# Tuning a minibinder against an SRPBCC family protein

The target is an SRPBCC family protein from Candidatus Manganitrophaceae bacterium.

Target sequence: MNSHTRTVTIQAEWKKVYDFLANPANLPKWAICFCQDIKHDANDWIVTTPMGEMKIRYDTDAERGLIDFYYGPDSNPAFTRVVPNGPEGTKYIFTFFQGPEIPDEVFAEQIKGLKTELSVLKDLMEN

Starting minibinder: GVKVERKKTYVKATAGNVSIILFKRRGKYQFFVSEKDKDGKPIVLVLSPAVPNKEDFLKLKAKNPLINEALEEAVKNKQ

Predicted structure:
């Protein structure tokens, strides 16, 4: 199973960054290649993508800075952590996986999407 | 036109700044759409829901007609 970890350093206090990321209503503001809108549905969240609706579940631990995402019908995981980087800085760590039978070229494109979205997140948090 | 590349496990169809990769996964069909702006920055990078019948993808109508064109050719050329 192939995996990819990407990080972004954000010049903003980590609690601010964590609270933003842990709120599913903020997903369309930074996950722009994928998420057009999000709505609450019972214990789940429904994302509107350009190609249809998709379920996403958040699993969070604010004390440890953890935000795990489980997306789609197969509950594909992305494991993420927000940590302090000094008193006014943050490091955000994002790990996700190439699912079974996903072509390598698709996974490479997904990595490019993550890079873009983390850059958007950084800009949002620093301005 | 639409440029088509056939690989062992997927078909890639490219129309201008849009590409579709259509593949089988767990007995179902799924596609990945990539749309980039004029500078090569991603606008859309999305994996579709999985469906048992690839022809159901032809019911989708994206705002960008290049997505619709590329998807049609990918469906036509995938086994």
């Amino acid at each position: 199973m192939n995996s990819h970890t990407r990080t972004v350093t954000i010049q903003a206090e980590w609690k601010k960054v964590y609270d933003f990321l842990a709120n599913p209503a903020n997903l369309p503001k930074w996950a722009i290649c994928f998420c057009q809108d999000i709505k609450h549905d019972a214990n789940d969240w429904i994302v509107t993508t350009p190609m249809g609706e998709m379920k996403i579940r958040y699993d969070t631990d604010a004390e440890r800075g953890l935000i795990d995402f489980y997306y789609g019908p197969d509950s594909n995981p992305a494991f993420t952590r927000v940590v302090p980087n000094g008193p006014e800085g943050t490091k955000y760590i994002f790990t996700f996986f190439q699912g079974p039978e996903i072509p390598d070229e698709v996974f490479a494109e997904q990595i490019k999407g993550l890079k873009t979205e983390l850059s958007v997140l950084k800009d949002l948090m620093e301005n | 036109g639409v440029k088509v590349e056939r690989k062992k496990t997927y078909v890639k169809a490219t129309a201008g700044n849009v590409s579709i990769i259509l593949f089988k996964r767990r007995g179902k069909y799924q596609f990945f759409v990539s749309e980039k702006d004029k500078d090569g920055k991603p606008i859309v990078l999305v994996l579709s829901p999985a469906v048992p019948n690839k022809e159901d993808f032809l019911k989708l109508k994206a705002k960008n007609p290049l997505i619709n064109e590329a998807l049609e050719e990918a469906v036509k050329n995938k086994q």

All structures and binding effects described here are computed predictions, not laboratory measurements.

## Mutant 1: positions 25 and 33

Changing R to K at position 25 and V to L at position 33 is predicted to impair binding. The binder's R25 forms a salt bridge with target D74, hydrogen-bonds to the backbone of target P100 and lies against target E101 and I102. Lysine keeps only the E101 contact, while leucine meets target M51 as valine does. Neither mutation can be blamed individually, and the starting sequence remains the working design.

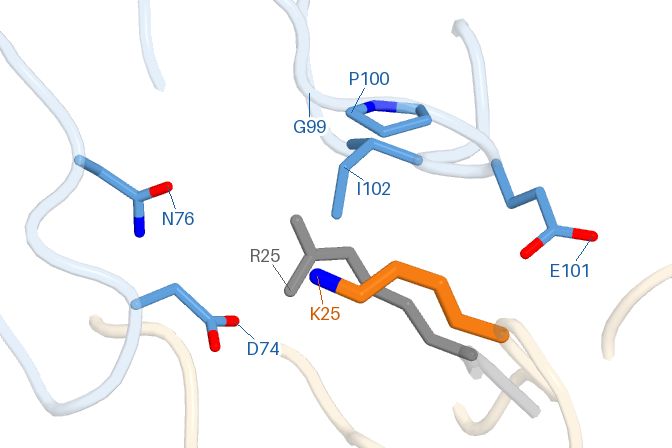
R to K at position 25 near target D74 and P100 to I102, with the old side chain gray, the new one orange and target residues blue. In every panel, a dashed line is a polar contact in that particular model; the text counts only contacts that most of the models share.

## Mutant 2: position 23

F to Q at position 23 is predicted to be very harmful. The binder's ring rests on I102 and P103 in a target loop. Glutamine gains a hydrogen bond to the backbone of target E101 but leaves I102, and binder R25 loses its salt bridge. A polar group seems a poor trade for this hydrophobic contact.

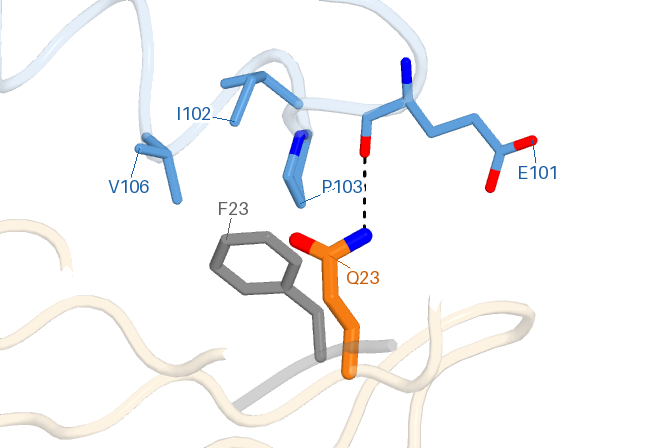
F to Q at position 23, beside target I102 and P103.

## Mutant 3: position 34

With S to N at position 34, binding is predicted to be impaired. Serine only grazes E109 on the target's helix, whereas asparagine hydrogen-bonds to it. The contacts do not explain the setback, but an added hydrogen bond evidently guarantees nothing.

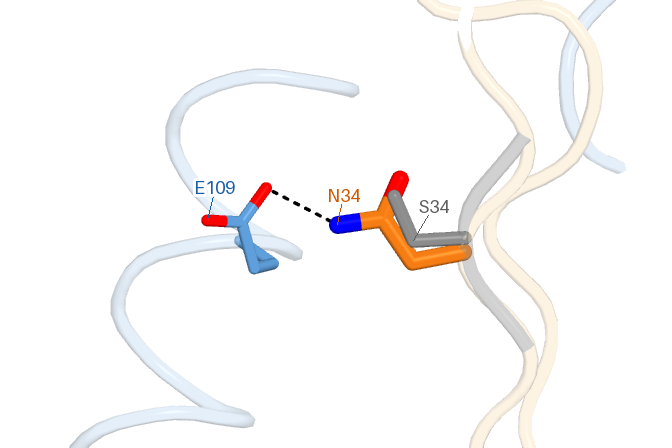
S to N at position 34, beside target E109.

## Mutant 4: positions 25 and 42

Pairing R to E at position 25 with P to T at position 42 is predicted to impair binding severely. Glutamate retains only the contact with target E101 and brings negative charge toward an acidic patch, a likely source of repulsion. Threonine, like proline, stays at the fringe of the interface, though it may contribute.

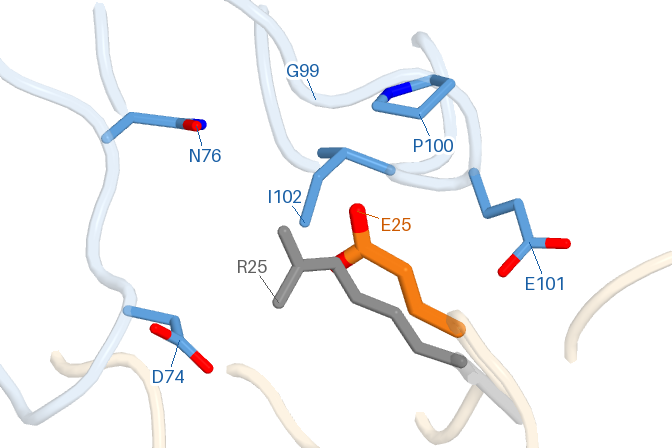
R to E at position 25, near target D74 and E101.

## Mutant 5: positions 25 and 29

R to Y at position 25, together with Y to W at position 29, is predicted to be harmful. Tyrosine still covers target E101 and I102 but gives up the salt bridge and backbone hydrogen bond. Neither residue at binder position 29 engages the target consistently, so the missing charge is the likelier cause.

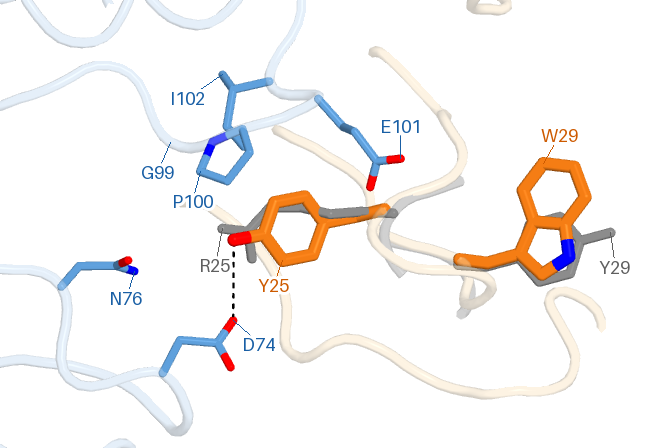
R to Y at position 25 and Y to W at position 29, shown with target D74, E101 and I102.

## Mutant 6: positions 25 and 33

Combining R to K at position 25 with V to A at position 33 is predicted to be very harmful. This time lysine keeps the salt bridge to target D74, but alanine falls short of target M51. Mutant 1 has the same lysine and suffers less, suggesting that position 33 needs hydrophobic bulk.

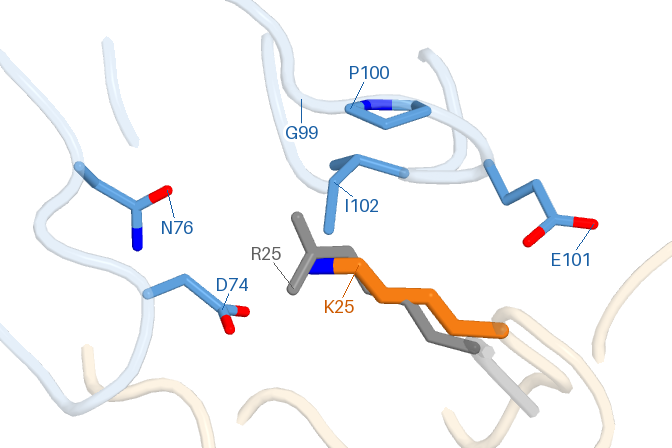
R to K at position 25, near target D74 and E101.

## Mutant 7: position 23

F to P at position 23 is predicted to impair binding greatly, and the mutant cannot be placed reliably on the target. Proline removes the ring that covers target I102 and P103 and, lacking a backbone NH, probably disrupts the binder's third strand.

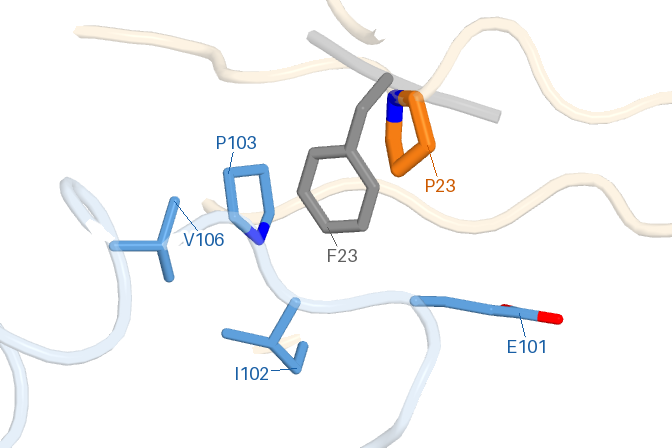
F to P at position 23, shown with target I102 and P103.

## Mutant 8: position 60

L to I at position 60 is predicted to be harmless. In the binder's first helix, leucine makes no lasting target contact and isoleucine merely brushes target M51. With nothing gained, the working design keeps leucine.

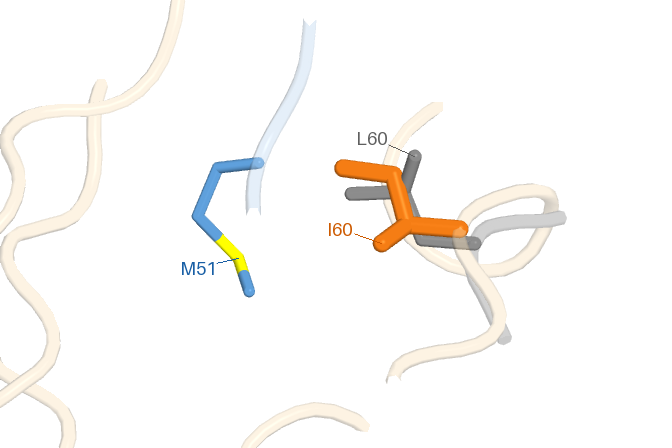
L to I at position 60, near target M51.

## Mutant 9: position 12

Binding is predicted to be strongly impaired by K to H at position 12. Lysine lies along target E105 and forms a salt bridge with it, while histidine offers only a hydrogen bond. The shorter, mostly neutral side chain probably complements this acid less well.

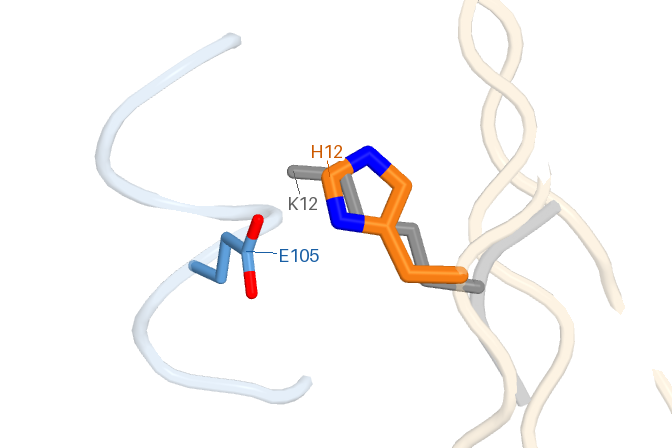
K to H at position 12, beside target E105.

## Mutant 10: position 49

P to Y at position 49 is predicted to leave binding about the same. This binder loop position trades a glancing contact with target M51 for one with target P73, so the larger ring apparently finds little to hold. The mutation is not kept.

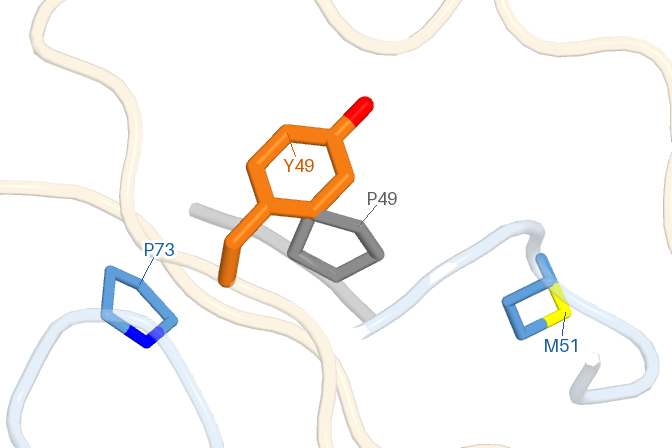
P to Y at position 49, with target M51 and P73.

## Mutant 11: position 45

L to Q at position 45 is predicted to be harmful. Both residues touch target C33 and share a backbone hydrogen bond with it, and glutamine also reaches target E109 and G113. Crowding a long polar side chain against that helix may cost more than it returns.

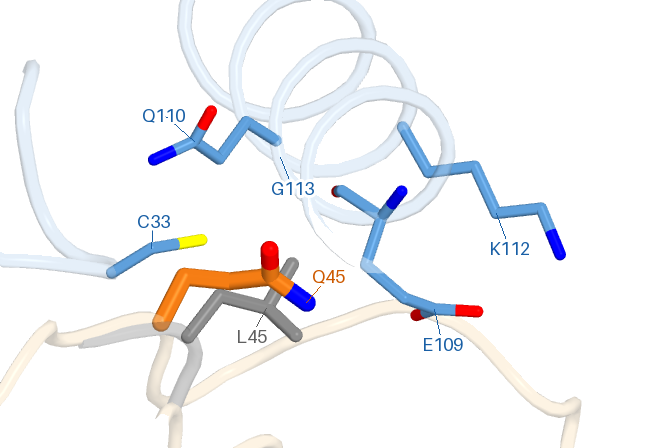
L to Q at position 45, among target C33, E109 and G113.

## Mutant 12: position 23

F to Y at position 23 is predicted to impair binding sharply. Tyrosine preserves the contacts with target I102 and P103 and adds V106, so no lost contact accounts for this. Its hydroxyl may be unwelcome in such nonpolar surroundings.

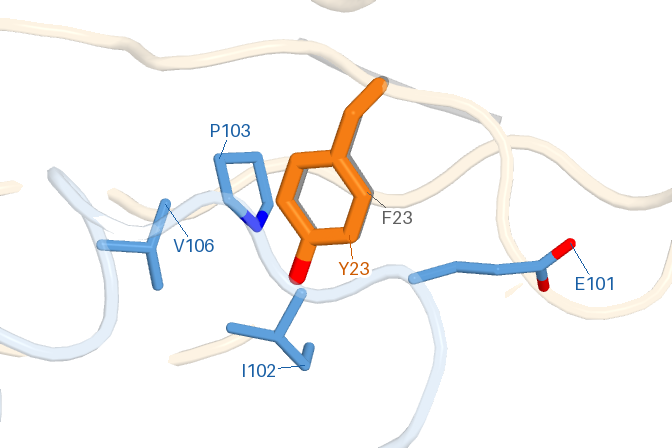
F to Y at position 23, against target I102, P103 and V106.

## Mutant 13: positions 33 and 48

Together, V to E at position 33 and S to E at position 48 are predicted to be very harmful, leaving no dependable model of the complex. The original valine leans on target M51 and the serine skims it. Charges plausibly suit this greasy residue poorly, though their separate effects are unknown.

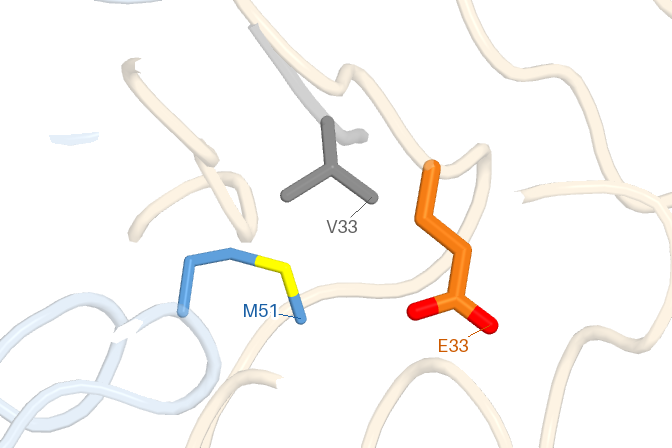
V to E at position 33 near target M51, with the mutant overlaid on the working design's pose.

## Mutant 14: positions 33 and 45

V to L at position 33 with L to A at position 45 is predicted to improve binding. Leucine maintains the contact with target M51. Alanine gives up side-chain packing with target C33 but keeps the backbone hydrogen bond, while binder P42 settles against target K112 and G113. A smaller residue at position 45 may let the surfaces fit more closely, although neither mutation is tested alone. Both enter the working design.

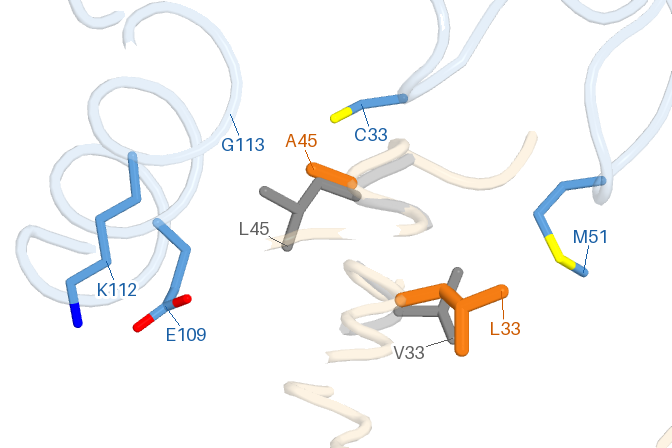
L to A at position 45 and V to L at position 33, with target C33, M51, K112 and G113.

## Mutant 15: positions 25 and 43

R to K at position 25 plus I to L at position 43 is predicted to be harmless. Lysine holds the salt bridge to target D74, though it loses target P100 and I102. Either residue at position 43 only skirts target I32 and C33. Retaining the charge pair may suffice, but neither mutation is adopted.

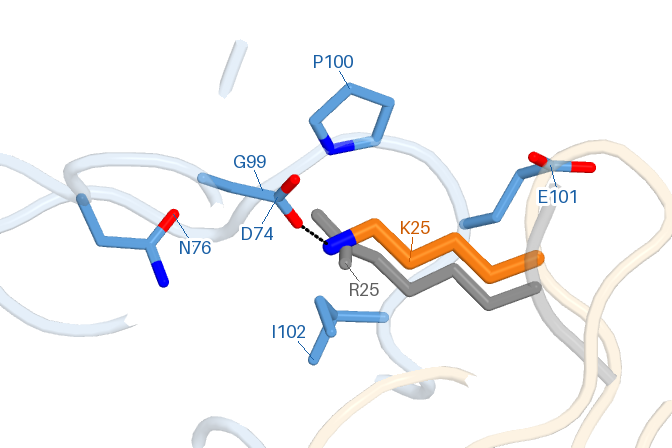
R to K at position 25, with target D74 and P100 to I102.

## Mutant 16: positions 33 and 43

Little change in binding is predicted for L to I at position 33 with I to M at position 43. Isoleucine takes over the contact with target M51, and methionine remains peripheral, near target I32 and C33. These hydrophobic exchanges seem tolerated, and the working design stands.

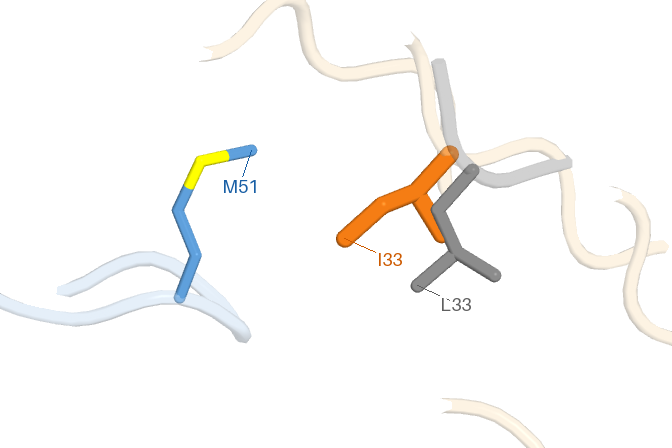
L to I at position 33, beside target M51.

## Mutant 17: positions 21 and 32

I to K at position 21 alongside F to Y at position 32 is predicted to impair binding badly. Position 21 still meets target E105 and V106, and position 32 still meets target V106, E109 and Q110, but binder R26 loses its salt bridge to target D74. Both mutations bring polar groups toward the nonpolar V106, which may be costly, and either could be responsible.

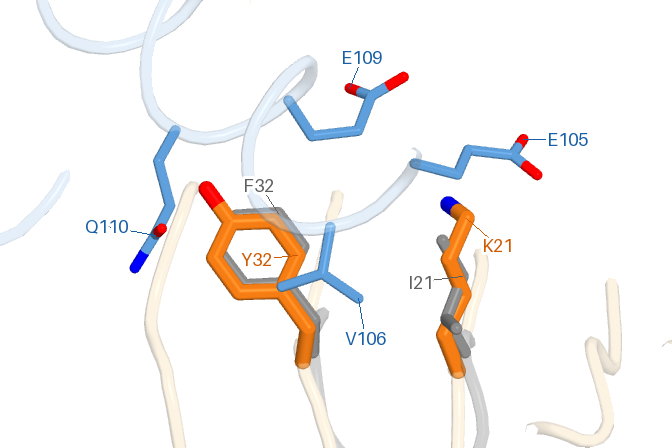
I to K at position 21 and F to Y at position 32, around target E105, V106, E109 and Q110.

## Mutant 18: position 36

K to Y at position 36 is predicted to be helpful. Lysine forms a salt bridge with target E109 but also sits near the positive charge of target K112. Tyrosine hydrogen-bonds to E109, and binder S34 now does too. Relieving the repulsion while still engaging the acid probably explains the gain, and Y36 joins the working design.

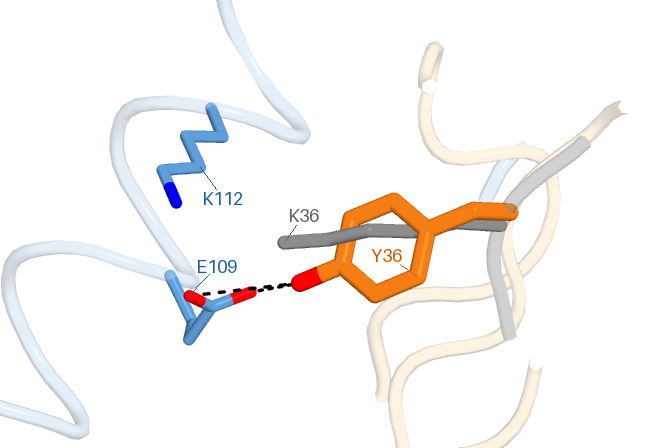
K to Y at position 36, beside target E109 and K112.

## Mutant 19: position 25

On its own, R to K at position 25 is predicted to be harmless. Lysine retains the salt bridge to target D74 and the contact with target E101, so arginine's additional reach to target P100 and I102 appears dispensable here. The working design keeps arginine.

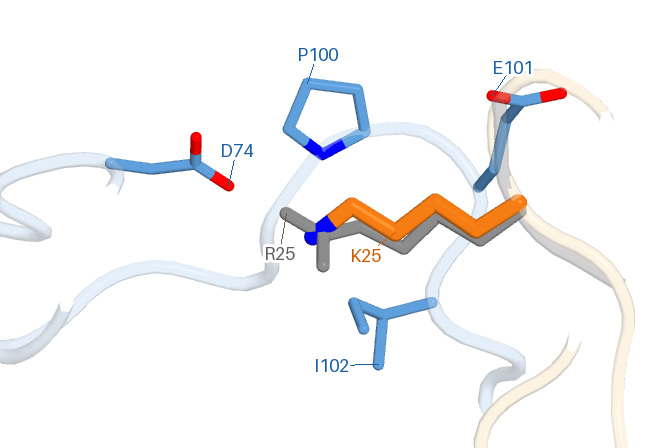
R to K at position 25, near target D74, P100, E101 and I102.

## The final design

Mutant 18 is the best overall, carrying V to L at position 33, K to Y at position 36 and L to A at position 45. It is predicted to bind far better than the starting design, with a confidently modelled interface.

Final sequence: GVKVERKKTYVKATAGNVSIILFKRRGKYQFFLSEYDKDGKPIVAVLSPAVPNKEDFLKLKAKNPLINEALEEAVKNKQ

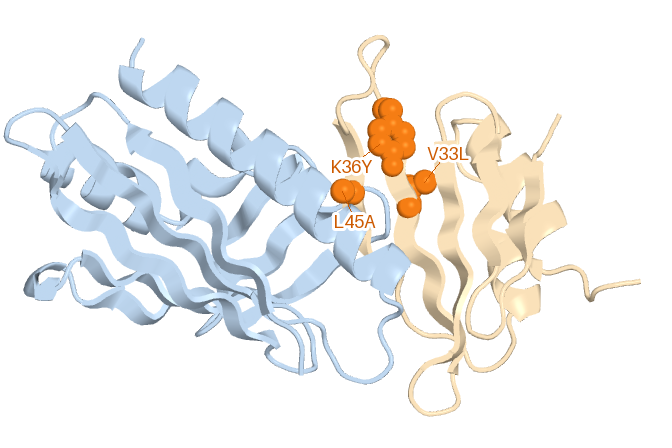
The final complex, with the target pale blue, the binder pale orange and side chains that differ from the start as orange spheres.

## What this target wants from a binder

The predictions favor a binder sheet with a hydrophobic middle and well-placed charges around it. Binder F23 is best kept against target I102, P103 and V106, where even tyrosine fares poorly. Binder I21 and F32 also cover target V106, and making both more polar is disfavored. Target M51 appears to want a medium-sized aliphatic residue such as leucine or isoleucine at position 33, supported by binder F31 and V46, rather than alanine or nearby acids.

Positive charge is favored at binder position 12, facing target E105, and at position 25, which joins binder R26 at target D74. Lysine can replace R25 when its salt bridge survives. At position 36, between the opposite charges of target E109 and K112, neutral tyrosine is preferred to lysine.

At position 45, the models favor alanine, tested alongside L33, with the backbone hydrogen bond to target C33 intact. Conservative swaps at positions 43 and 60, or a ring at position 49, change little. Avoid proline at position 23, and be wary of adding polar side chains just for extra contacts: asparagine at position 34 and glutamine at position 45 both gain contacts, yet both are predicted to impair binding.